# Binder variants against an HPt domain-containing protein from Gemmobacter

The starting design, a 69-residue helical minibinder, covered a helical surface of the target, an HPt domain-containing protein from Gemmobacter, where hydrophobic side chains lay among polar and charged ones. All structures and binding effects described here are model predictions rather than experimental findings.

Target sequence: MFGWFRIEGFLMDLLDTSVIDDVRDALGDDAYLGFVRRMLSEMRGLGPVLTGLQGDPEALAQAAHRAAGSAVSVGASGLHGRLKAIEDSARAGGDCSALVGGLDAEIDATEAAIGALLA

Starting binder sequence: VEEEVARLRRLLAAAPSESAAETLEEHLERALERFEREGGSEEEKIEVIRKLERVVLRQFELHGKTPPQ

Structure prediction before any mutation:
């Protein structure tokens, strides 16, 4: 029970399975996996890119907005939430360095979680 | 089928994520090539198109956008 709840809660924190199921039903698993890898590869290394943009809040917000769109499209709801928080903080003139600092690790975790779901 | 494809193309052109739209458009084009090469019933073709449409409409919902008519 404890381990099951923790694993399921972890996946619910990272993934929106209703979105994933809709896309898998339309494309099939192999094509969905390709779609996910394409979307996430566009975000690979995004942490350093956004760190470099912290002196330009509008550019930072725009990059985060674009990445959030890609994340939500594949059911990466955790990434979507983080990227939206980065976007909102940048537009408010806030400090989003902690959110940006965790970004690449969450991208890796998201890819692993989707891979585990499809396995 | 042609009406369903035309609506799906309009939805894809307005989709909130350009990368997702490009990927889904590629799948639409592959499906259309399969229909032409292999045939299939009208119902089978419509089902494929409607599955893709459902994904695209979901994209609008997830982005908080209203799909075009």
């Amino acid at each position: 029970m404890f381990g099951w709840f923790r694993i399921e809660g972890f996946l619910m924190d990272l993934l929106d399975t209703s979105v994933i199921d809709d896309v898998r039903d339309a494309l099939g698993d192999d094509a969905y996996l390709g779609f996910v890898r394409r979307m996430l590869s566009e975000m690979r290394g995004l942490g350093p890119v956004l760190t470099g943009l912290q002196g330009d809040p509008e550019a930072l917000a725009q990059a985060a907005h674009r990445a959030a769109g890609s994340a939500v499209s594949v059911g990466a709801s955790g990434l979507h939430g983080r990227l939206k928080a980065i976007e909102d903080s940048a537009r408010a003139g806030g400090d989003c360095s902690a959110l940006v600092g965790g970004l690449d690790a969450e991208i890796d975790a998201t890819e692993a979680a989707i891979g585990a779901l499809l396995a | 089928v042609e009406e369903e494809v035309a609506r799906l193309r309009r939805l894809l052109a307005a989709a909130p994520s350009e990368s997702a739209a490009e990927t889904l458009e590629e799948h639409l084009e592959r499906a259309l090539e399969r229909f032409e090469r292999e045939g299939g019933s009208e119902e089978e073709k419509i089902e494929v198109i409607r599955k893709l449409e459902r994904v695209v409409l979901r994209q609008f919902e997830l982005h908080g956008k209203t799909p075009p008519q």

Binder helix 2 lay over target Phe35 and Arg38, while helix 3 ran from target Leu27 past Val23 and Val19 to Val72 and Ser73. Each variant was compared with the parent sequence, the best design up to that point. Replacements always refer to the binder.

## 1. Positions 19, 26, 51 and 54

Serine 19 was changed to asparagine, glutamate 26 to tyrosine, lysine 51 to glutamate and arginine 54 to tyrosine. On the target, Ser19 had contacted Met39 and hydrogen-bonded to Glu42, Glu26 had formed a salt bridge with Arg38, Lys51 had rested on Ala26, and Arg54 had grazed Asp25.

With these replacements, the binder was predicted to bind far worse, and the parent sequence was kept. No reliable complex emerged. Losing the salt bridge and placing glutamate near an acidic target patch may both have contributed.

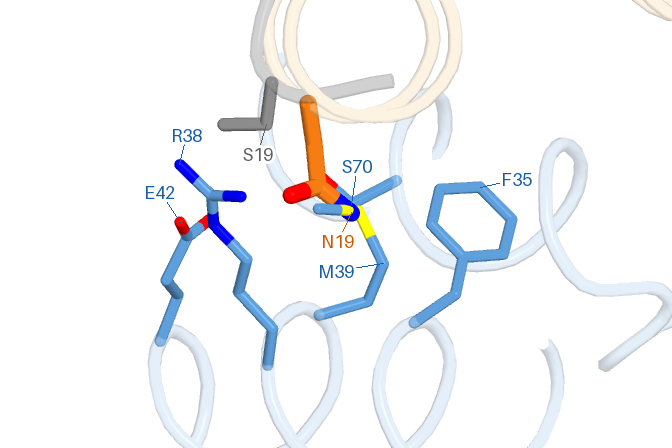
Serine 19 to asparagine, overlaid on the parent pose near target Met39 and Glu42, with the old side chain gray, the new one orange and target residues blue. The close-ups each come from a single predicted structure, whose polar contacts are dashed; the description keeps to bonds found in a majority of the models.

## 2. Positions 3 and 19

Glutamate 3 was changed to alanine and serine 19 to glycine. Glu3, in helix 1, had no steady target contact, while Ser19, in the loop before helix 2, had engaged target Met39 and Glu42.

The resulting complex was predicted to be more stable, and this variant became the parent sequence. Ala3 stayed clear of the target, Gly19 only brushed target Met39, and binder His27 lost target Ala31. These contacts did not explain the gain, although glycine may have eased the loop conformation.

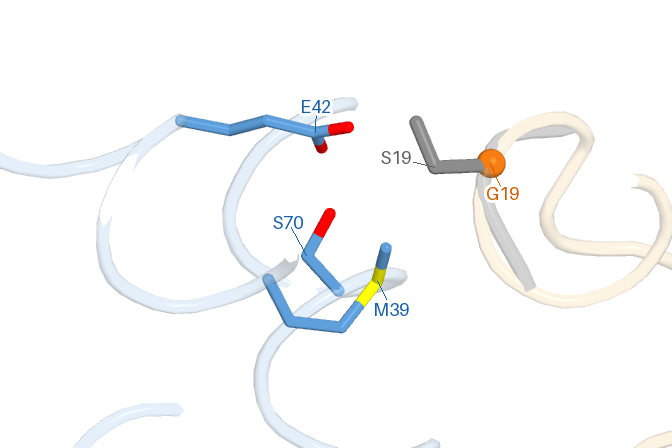
Serine 19 to glycine beside target Met39, Glu42 and Ser70.

## 3. Positions 23 and 58

Threonine 23 was changed to glutamate and arginine 58 to glutamine. Thr23 had lain against target Phe35 and hydrogen-bonded to Arg38. Arg58 had made a hydrogen bond to target Ser18 and a salt bridge with Asp22.

The pair was predicted to be highly detrimental to binding and was discarded. The binder could not be placed with certainty, possibly because neutral glutamine could not replace the salt bridge.

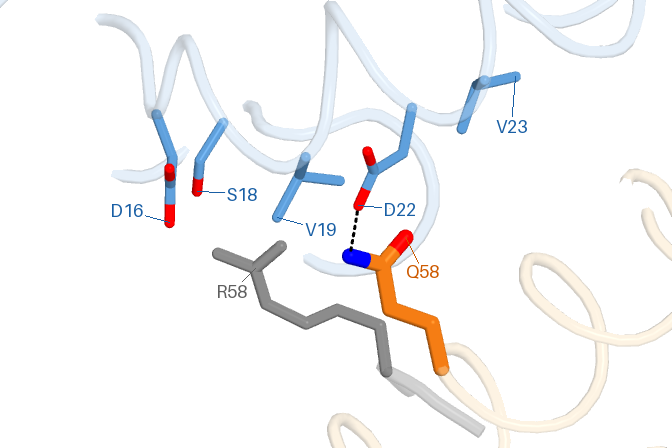
Arginine 58 to glutamine near target Ser18, Val19 and Asp22.

## 4. Positions 27, 52, 54 and 58

Histidine 27 was changed to threonine, leucine 52 to phenylalanine, and arginines 54 and 58 to asparagine. On the target, His27 had contacted Leu27, Leu52 had skimmed Ala26 and Leu27, Arg54 had grazed Asp22 and Asp25, and Arg58 had bonded to Ser18 and Asp22.

The modelled variant appeared a much weaker binder and was dropped. Its position was unresolved. Removing two positive charges facing the target's aspartates was a plausible cause.

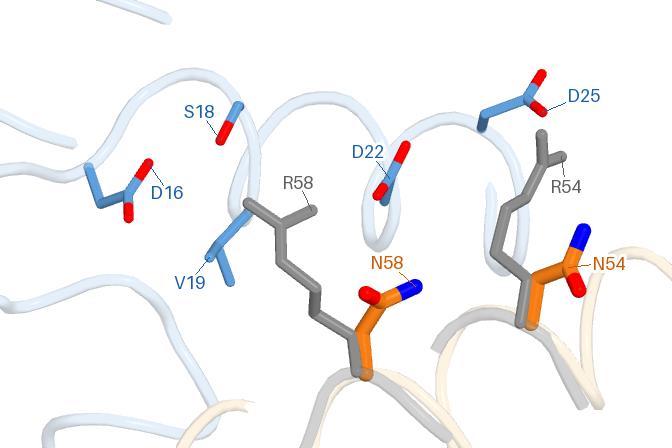
Arginines 54 and 58 to asparagine, overlaid on the parent pose near target Ser18, Asp22 and Asp25.

## 5. Positions 20, 24 and 59

Alanine 20 was changed to glutamate, leucine 24 to arginine and glutamine 59 to leucine. They had respectively touched target Phe35, Leu27 (lightly) and Ser73.

If these replacements were made, binding was expected to be far worse, so none was kept. No dependable pose was found. Two long, charged side chains probably suited the hydrophobic patch around target Phe35 poorly.

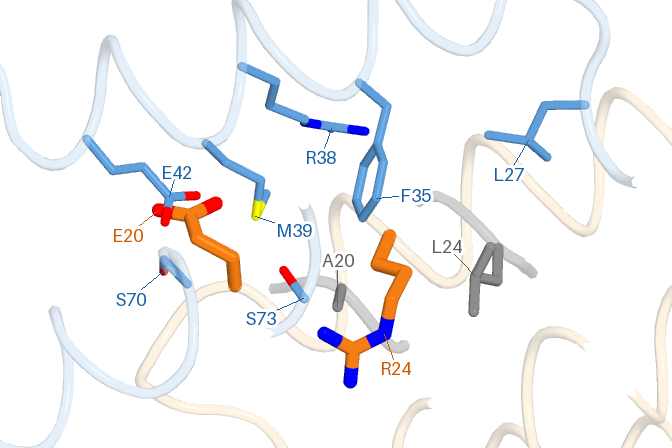
Alanine 20 to glutamate and leucine 24 to arginine, overlaid on the parent pose near target Leu27, Phe35 and Ser73.

## 6. Positions 26, 52 and 62

Glutamate 26 was changed to methionine, leucine 52 to asparagine and leucine 62 to tyrosine. Glu26 had paired with target Arg38, Leu52 had skimmed target Ala26 and Leu27, and Leu62 had sat against target Val19 and Val72.

The complex was computed to be far less stable, and the parent sequence stood. The binding arrangement was uncertain. A lost charge pair, a polar group beside a hydrophobic patch or crowding by tyrosine could each have contributed.

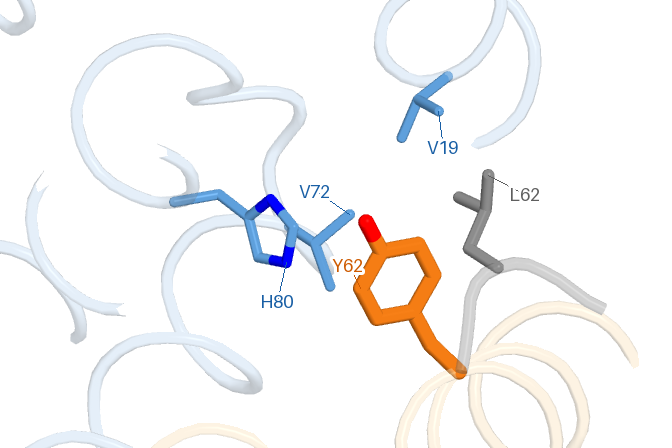
Leucine 62 to tyrosine near target Val19, Val72 and His80.

## 7. Positions 51 and 58

Lysine 51 was changed to histidine and arginine 58 to threonine. Lys51 had contacted target Ala26 and formed a salt bridge with Asp25, while Arg58 had engaged target Ser18 and Asp22.

Applied together, these replacements were predicted to harm binding severely and were rejected. No trustworthy complex resulted. Both new side chains were shorter and largely uncharged, which probably left the two target aspartates without partners.

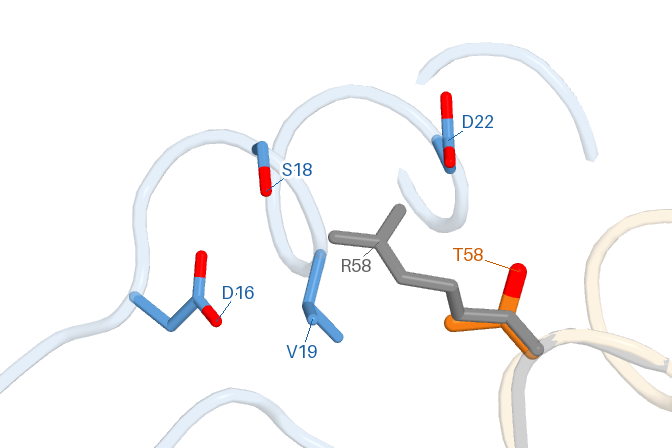
Arginine 58 to threonine, overlaid on the parent pose near target Ser18 and Asp22.

## 8. Positions 20, 27, 55 and 63

Alanine 20 was changed to threonine, histidine 27 to methionine, valine 55 to tyrosine and histidine 63 to arginine. The first three had respectively contacted target Phe35, Leu27 and Val23, and His63 had touched target Gly69 and Val72.

In the model, this variant seemed a weaker binder, and it was set aside. The binder shifted. On the target, Thr20 brushed Gly69 and Ser73, Met27 met Val23, Leu27 and Phe35, Tyr55 reached Val19, Val23 and Ser73, and Arg63 hydrogen-bonded to the Gly69 backbone. Binder Arg58, however, lost its bonds to target Ser18 and Asp22. The bulkier side chains may have displaced helix 3, at a cost that the new contacts did not offset.

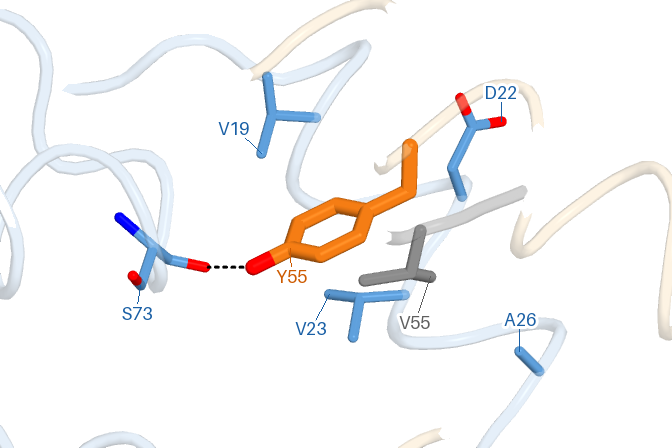
Valine 55 to tyrosine among target Val19, Val23 and Ser73.

## 9. Positions 25 and 27

Glutamate 25 was changed to isoleucine and histidine 27 to glutamate. Glu25 had no persistent target contact, whereas His27 had rested on target Leu27.

With both in place, the binder was predicted to bind much worse, and neither was adopted. Its placement was unreliable, perhaps because a negative charge at position 27 faced hydrophobic target residues.

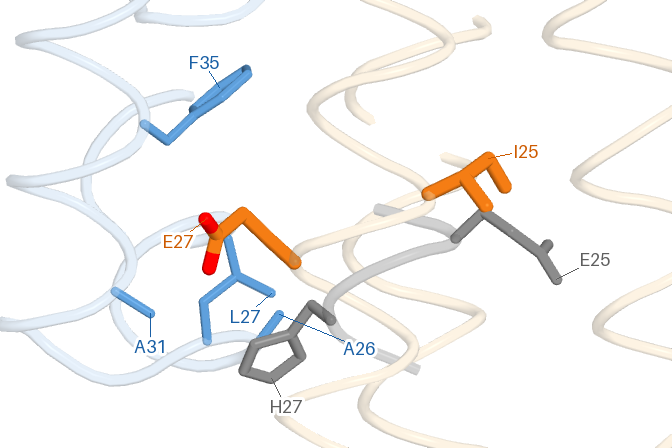
Histidine 27 to glutamate and glutamate 25 to isoleucine, with target Leu27, Ala31 and Phe35.

## 10. Positions 26, 27, 51 and 63

Glutamate 26 was changed to aspartate, histidine 27 to asparagine, lysine 51 to glycine and histidine 63 to leucine. On the target, Glu26 had paired with Arg38, His27 had touched Leu27, Lys51 had engaged Asp25 and Ala26, and His63 had contacted Gly69 and Val72.

The complex was expected to be much less stable, so the parent sequence remained. No pose was well supported. Shorter side chains may have fallen short of their partners, and glycine may have weakened helix 3.

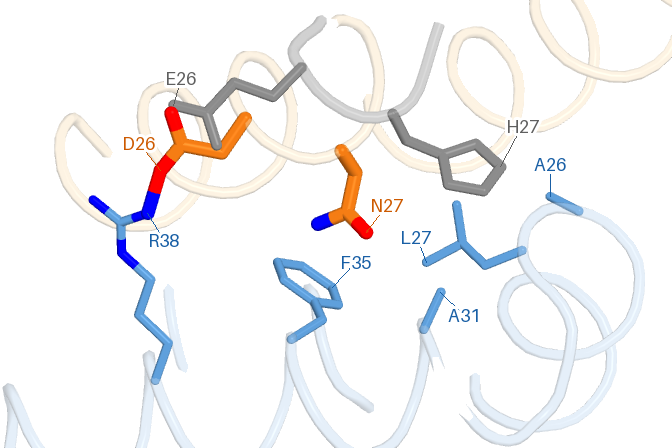
Histidine 27 to asparagine and glutamate 26 to aspartate near target Leu27, Phe35 and Arg38.

## 11. Positions 17, 23, 24 and 27

Serine 17 was changed to histidine, threonine 23 to aspartate, leucine 24 to isoleucine and histidine 27 to glutamine. Ser17, in the loop, had no steady target contact. Thr23 had engaged target Phe35 and Arg38, Leu24 had grazed target Leu27, and His27 had lain against it.

This set was predicted to be highly beneficial for binding, and the variant became the parent sequence. His17 contacted target Gly69 and hydrogen-bonded to Ser70. Asp23 kept the contact with target Phe35 and formed a salt bridge with Arg38. Ile24 and Gln27 both met target Phe35, and Gln27 also reached Ala31. Binder Leu52 and Val55 settled against target Leu27, while Ala20 left Phe35. The new charge pair and fuller cover of Phe35 probably helped, although no replacement was isolated.

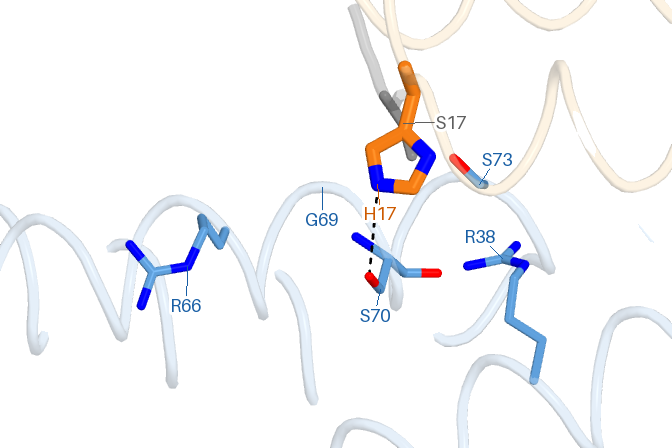
Serine 17 to histidine near target Gly69, Ser70 and Ser73.

## 12. Positions 17, 24, 58 and 59

Histidine 17 was returned to serine and isoleucine 24 to leucine, while arginine 58 was changed to phenylalanine and glutamine 59 to isoleucine. On the target, His17 had engaged Gly69 and Ser70, Ile24 had touched Phe35, Arg58 had bonded to Ser18 and Asp22, and Gln59 had hydrogen-bonded to the Ser73 side chain and backbone.

The variant was modelled as a far weaker binder and was not kept. It lacked a credible pose, plausibly because hydrophobic side chains at 58 and 59 could not supply the polar bonds.

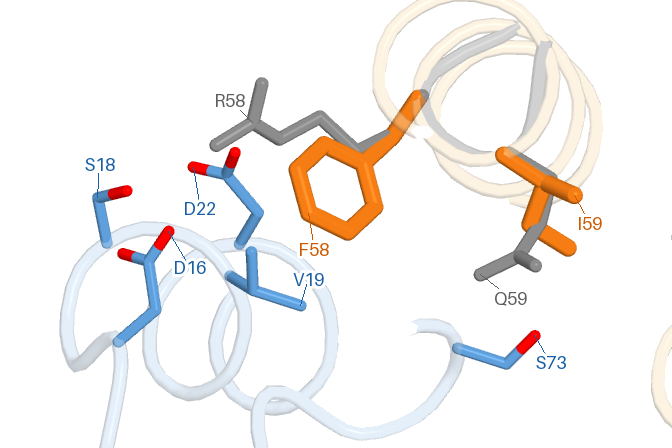
Arginine 58 to phenylalanine and glutamine 59 to isoleucine, overlaid on the parent pose near target Ser18, Asp22 and Ser73.

## 13. Positions 23 and 55

Aspartate 23 was changed to glutamine and valine 55 to tryptophan. Asp23 had contacted target Phe35 and paired with Arg38, and Val55 had rested on target Leu27.

If both were introduced, binding was predicted to be far worse, so the parent sequence was retained. The complex was poorly defined. Glutamine removed the charge, and tryptophan was probably too large for its site.

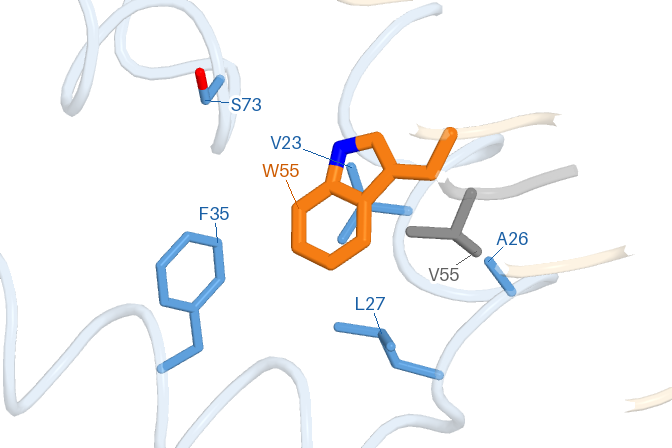
Valine 55 to tryptophan near target Val23, Leu27 and Phe35.

## 14. Positions 2 and 52

Glutamate 2 was changed to arginine and leucine 52 to phenylalanine. Glu2, in helix 1, had no lasting target contact, while Leu52 had lain against target Leu27.

The complex was predicted to be far less stable, and the variant was rejected. Arg2 stayed away from the target, and Phe52 still contacted target Leu27. Binder Ile24 lost target Phe35 and binder Val55 lost target Leu27, but binder Ala20, Gln27 and Lys51 gained contacts. This reshuffling did not explain so large a decline.

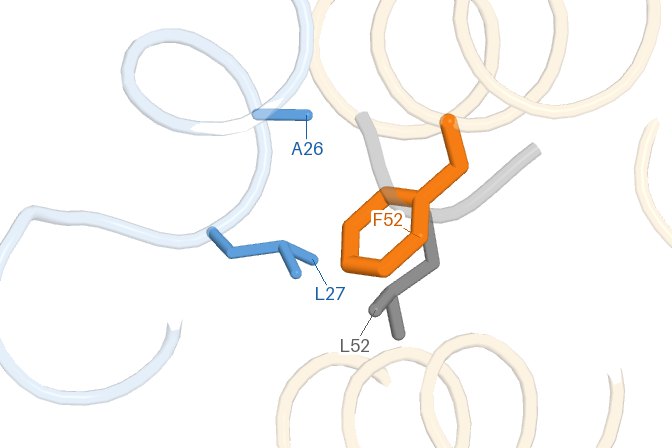
Leucine 52 to phenylalanine beside target Ala26 and Leu27.

## 15. Positions 23, 52, 58 and 63

Aspartate 23 was changed to glutamate, leucine 52 to isoleucine, arginine 58 to lysine and histidine 63 to glutamine. They had respectively contacted target Phe35 and Arg38, Leu27, Ser18 and Asp22, and Val72.

Together these replacements were predicted to be strongly detrimental to binding and were discarded. No convincing pose remained although both charges were preserved, suggesting that side-chain length and shape also mattered.

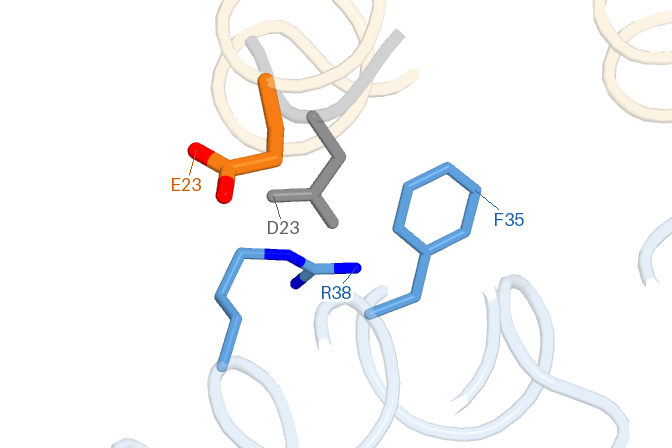
Aspartate 23 to glutamate, overlaid on the parent pose near target Phe35 and Arg38.

## 16. Positions 19, 23 and 62

Glycine 19 was changed to tyrosine, aspartate 23 to leucine and leucine 62 to isoleucine. On the target, Gly19 had brushed Arg38, Asp23 had engaged Phe35 and Arg38, and Leu62 had contacted Val19 and Val72.

The modelled variant appeared a much weaker binder and was dropped. Tyr19 hydrogen-bonded to target Glu42 and touched Ser70, and Ile62 kept both valine contacts. Leu23 retained target Phe35 but lost the salt bridge. Binder His17 also lost its backbone hydrogen bond and packing with target Ser70, and binder Ile24 left target Phe35. These losses probably outweighed the tyrosine's contacts.

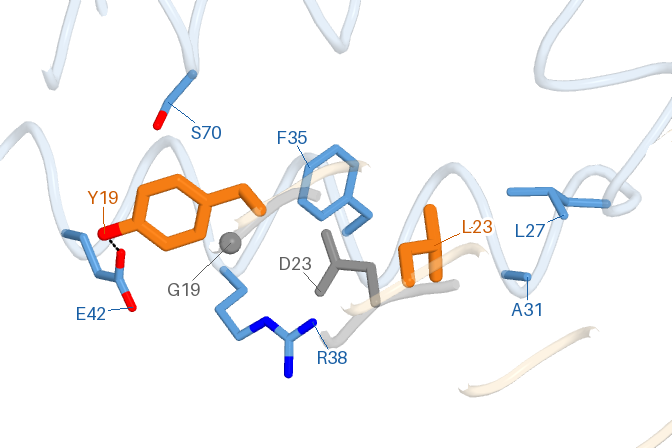
Aspartate 23 to leucine and glycine 19 to tyrosine near target Phe35, Arg38, Glu42 and Ser70.

## 17. Positions 25, 52 and 65

Glutamate 25 was changed to isoleucine, leucine 52 to phenylalanine and lysine 65 to methionine. Only Leu52 had a steady contact, with target Leu27.

With these replacements, the binder was predicted to bind better, and all three were carried forward. Phe52 now lay against target Ala26, while Ile25 and Met65 made no steady target contact. Binder Ala20 gained a backbone hydrogen bond to target Ser70 and binder Ile24 reached target Ser73, whereas binder His17 lost contacts with target Gly69 and Ser70. The cause of the gain was unclear. Phe52 and Ile25 had both appeared in much poorer variants, so their effects probably depended on the accompanying replacements.

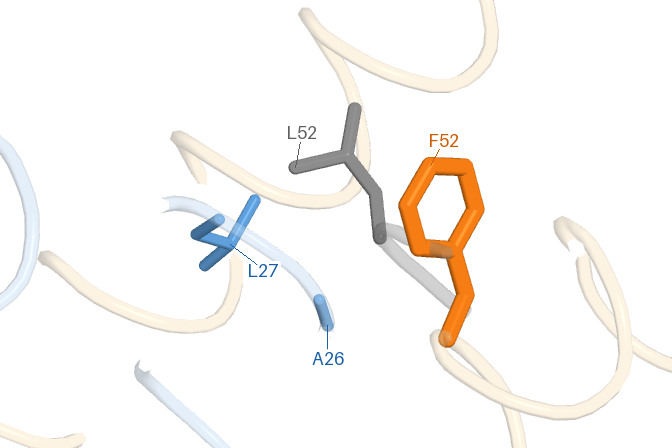
Leucine 52 to phenylalanine, shown with target Ala26 and Leu27.

## The best design and the target's preferences

Variant 17, which also carried the replacements of variants 2 and 11, was the best overall. It was predicted to bind far better than the starting design, with a confidently modelled interface.

Final binder sequence: VEAEVARLRRLLAAAPHEGAAEDIIEQLERALERFEREGGSEEEKIEVIRKFERVVLRQFELHGMTPPQ

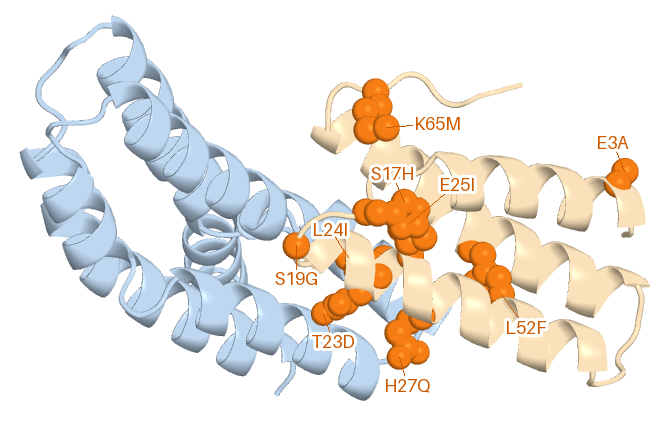
The whole final complex, with the target pale blue, the binder pale orange and side chains that differ from the start as orange spheres.

Because replacements came in groups, preferences at single positions remain inferences. On helix 2, the predictions favored a short acidic side chain at 23, which paired with target Arg38 alongside binder Glu22. Binder Ile24 and the neutral Gln27 covered target Phe35, and binder Leu28 met target Leu27. Small residues at 19 and 20 allowed backbone hydrogen bonds to target Arg38 and Ser70.

On helix 3, the predictions favored Lys51 and Arg58 opposite target Asp25 and Asp22, and Gln59 and His63 as hydrogen-bonding partners for target Ser73. Compact Val55 suited target Val23, and aliphatic Leu62 suited target Val19 and Val72. Phenylalanine at 52 was favored in only one context.

The predictions argued against replacing Arg58, even with lysine, and against a longer side chain at 23, bulky aromatics at 55 or 62, and charged residues at 24 or 27 facing the hydrophobic patch.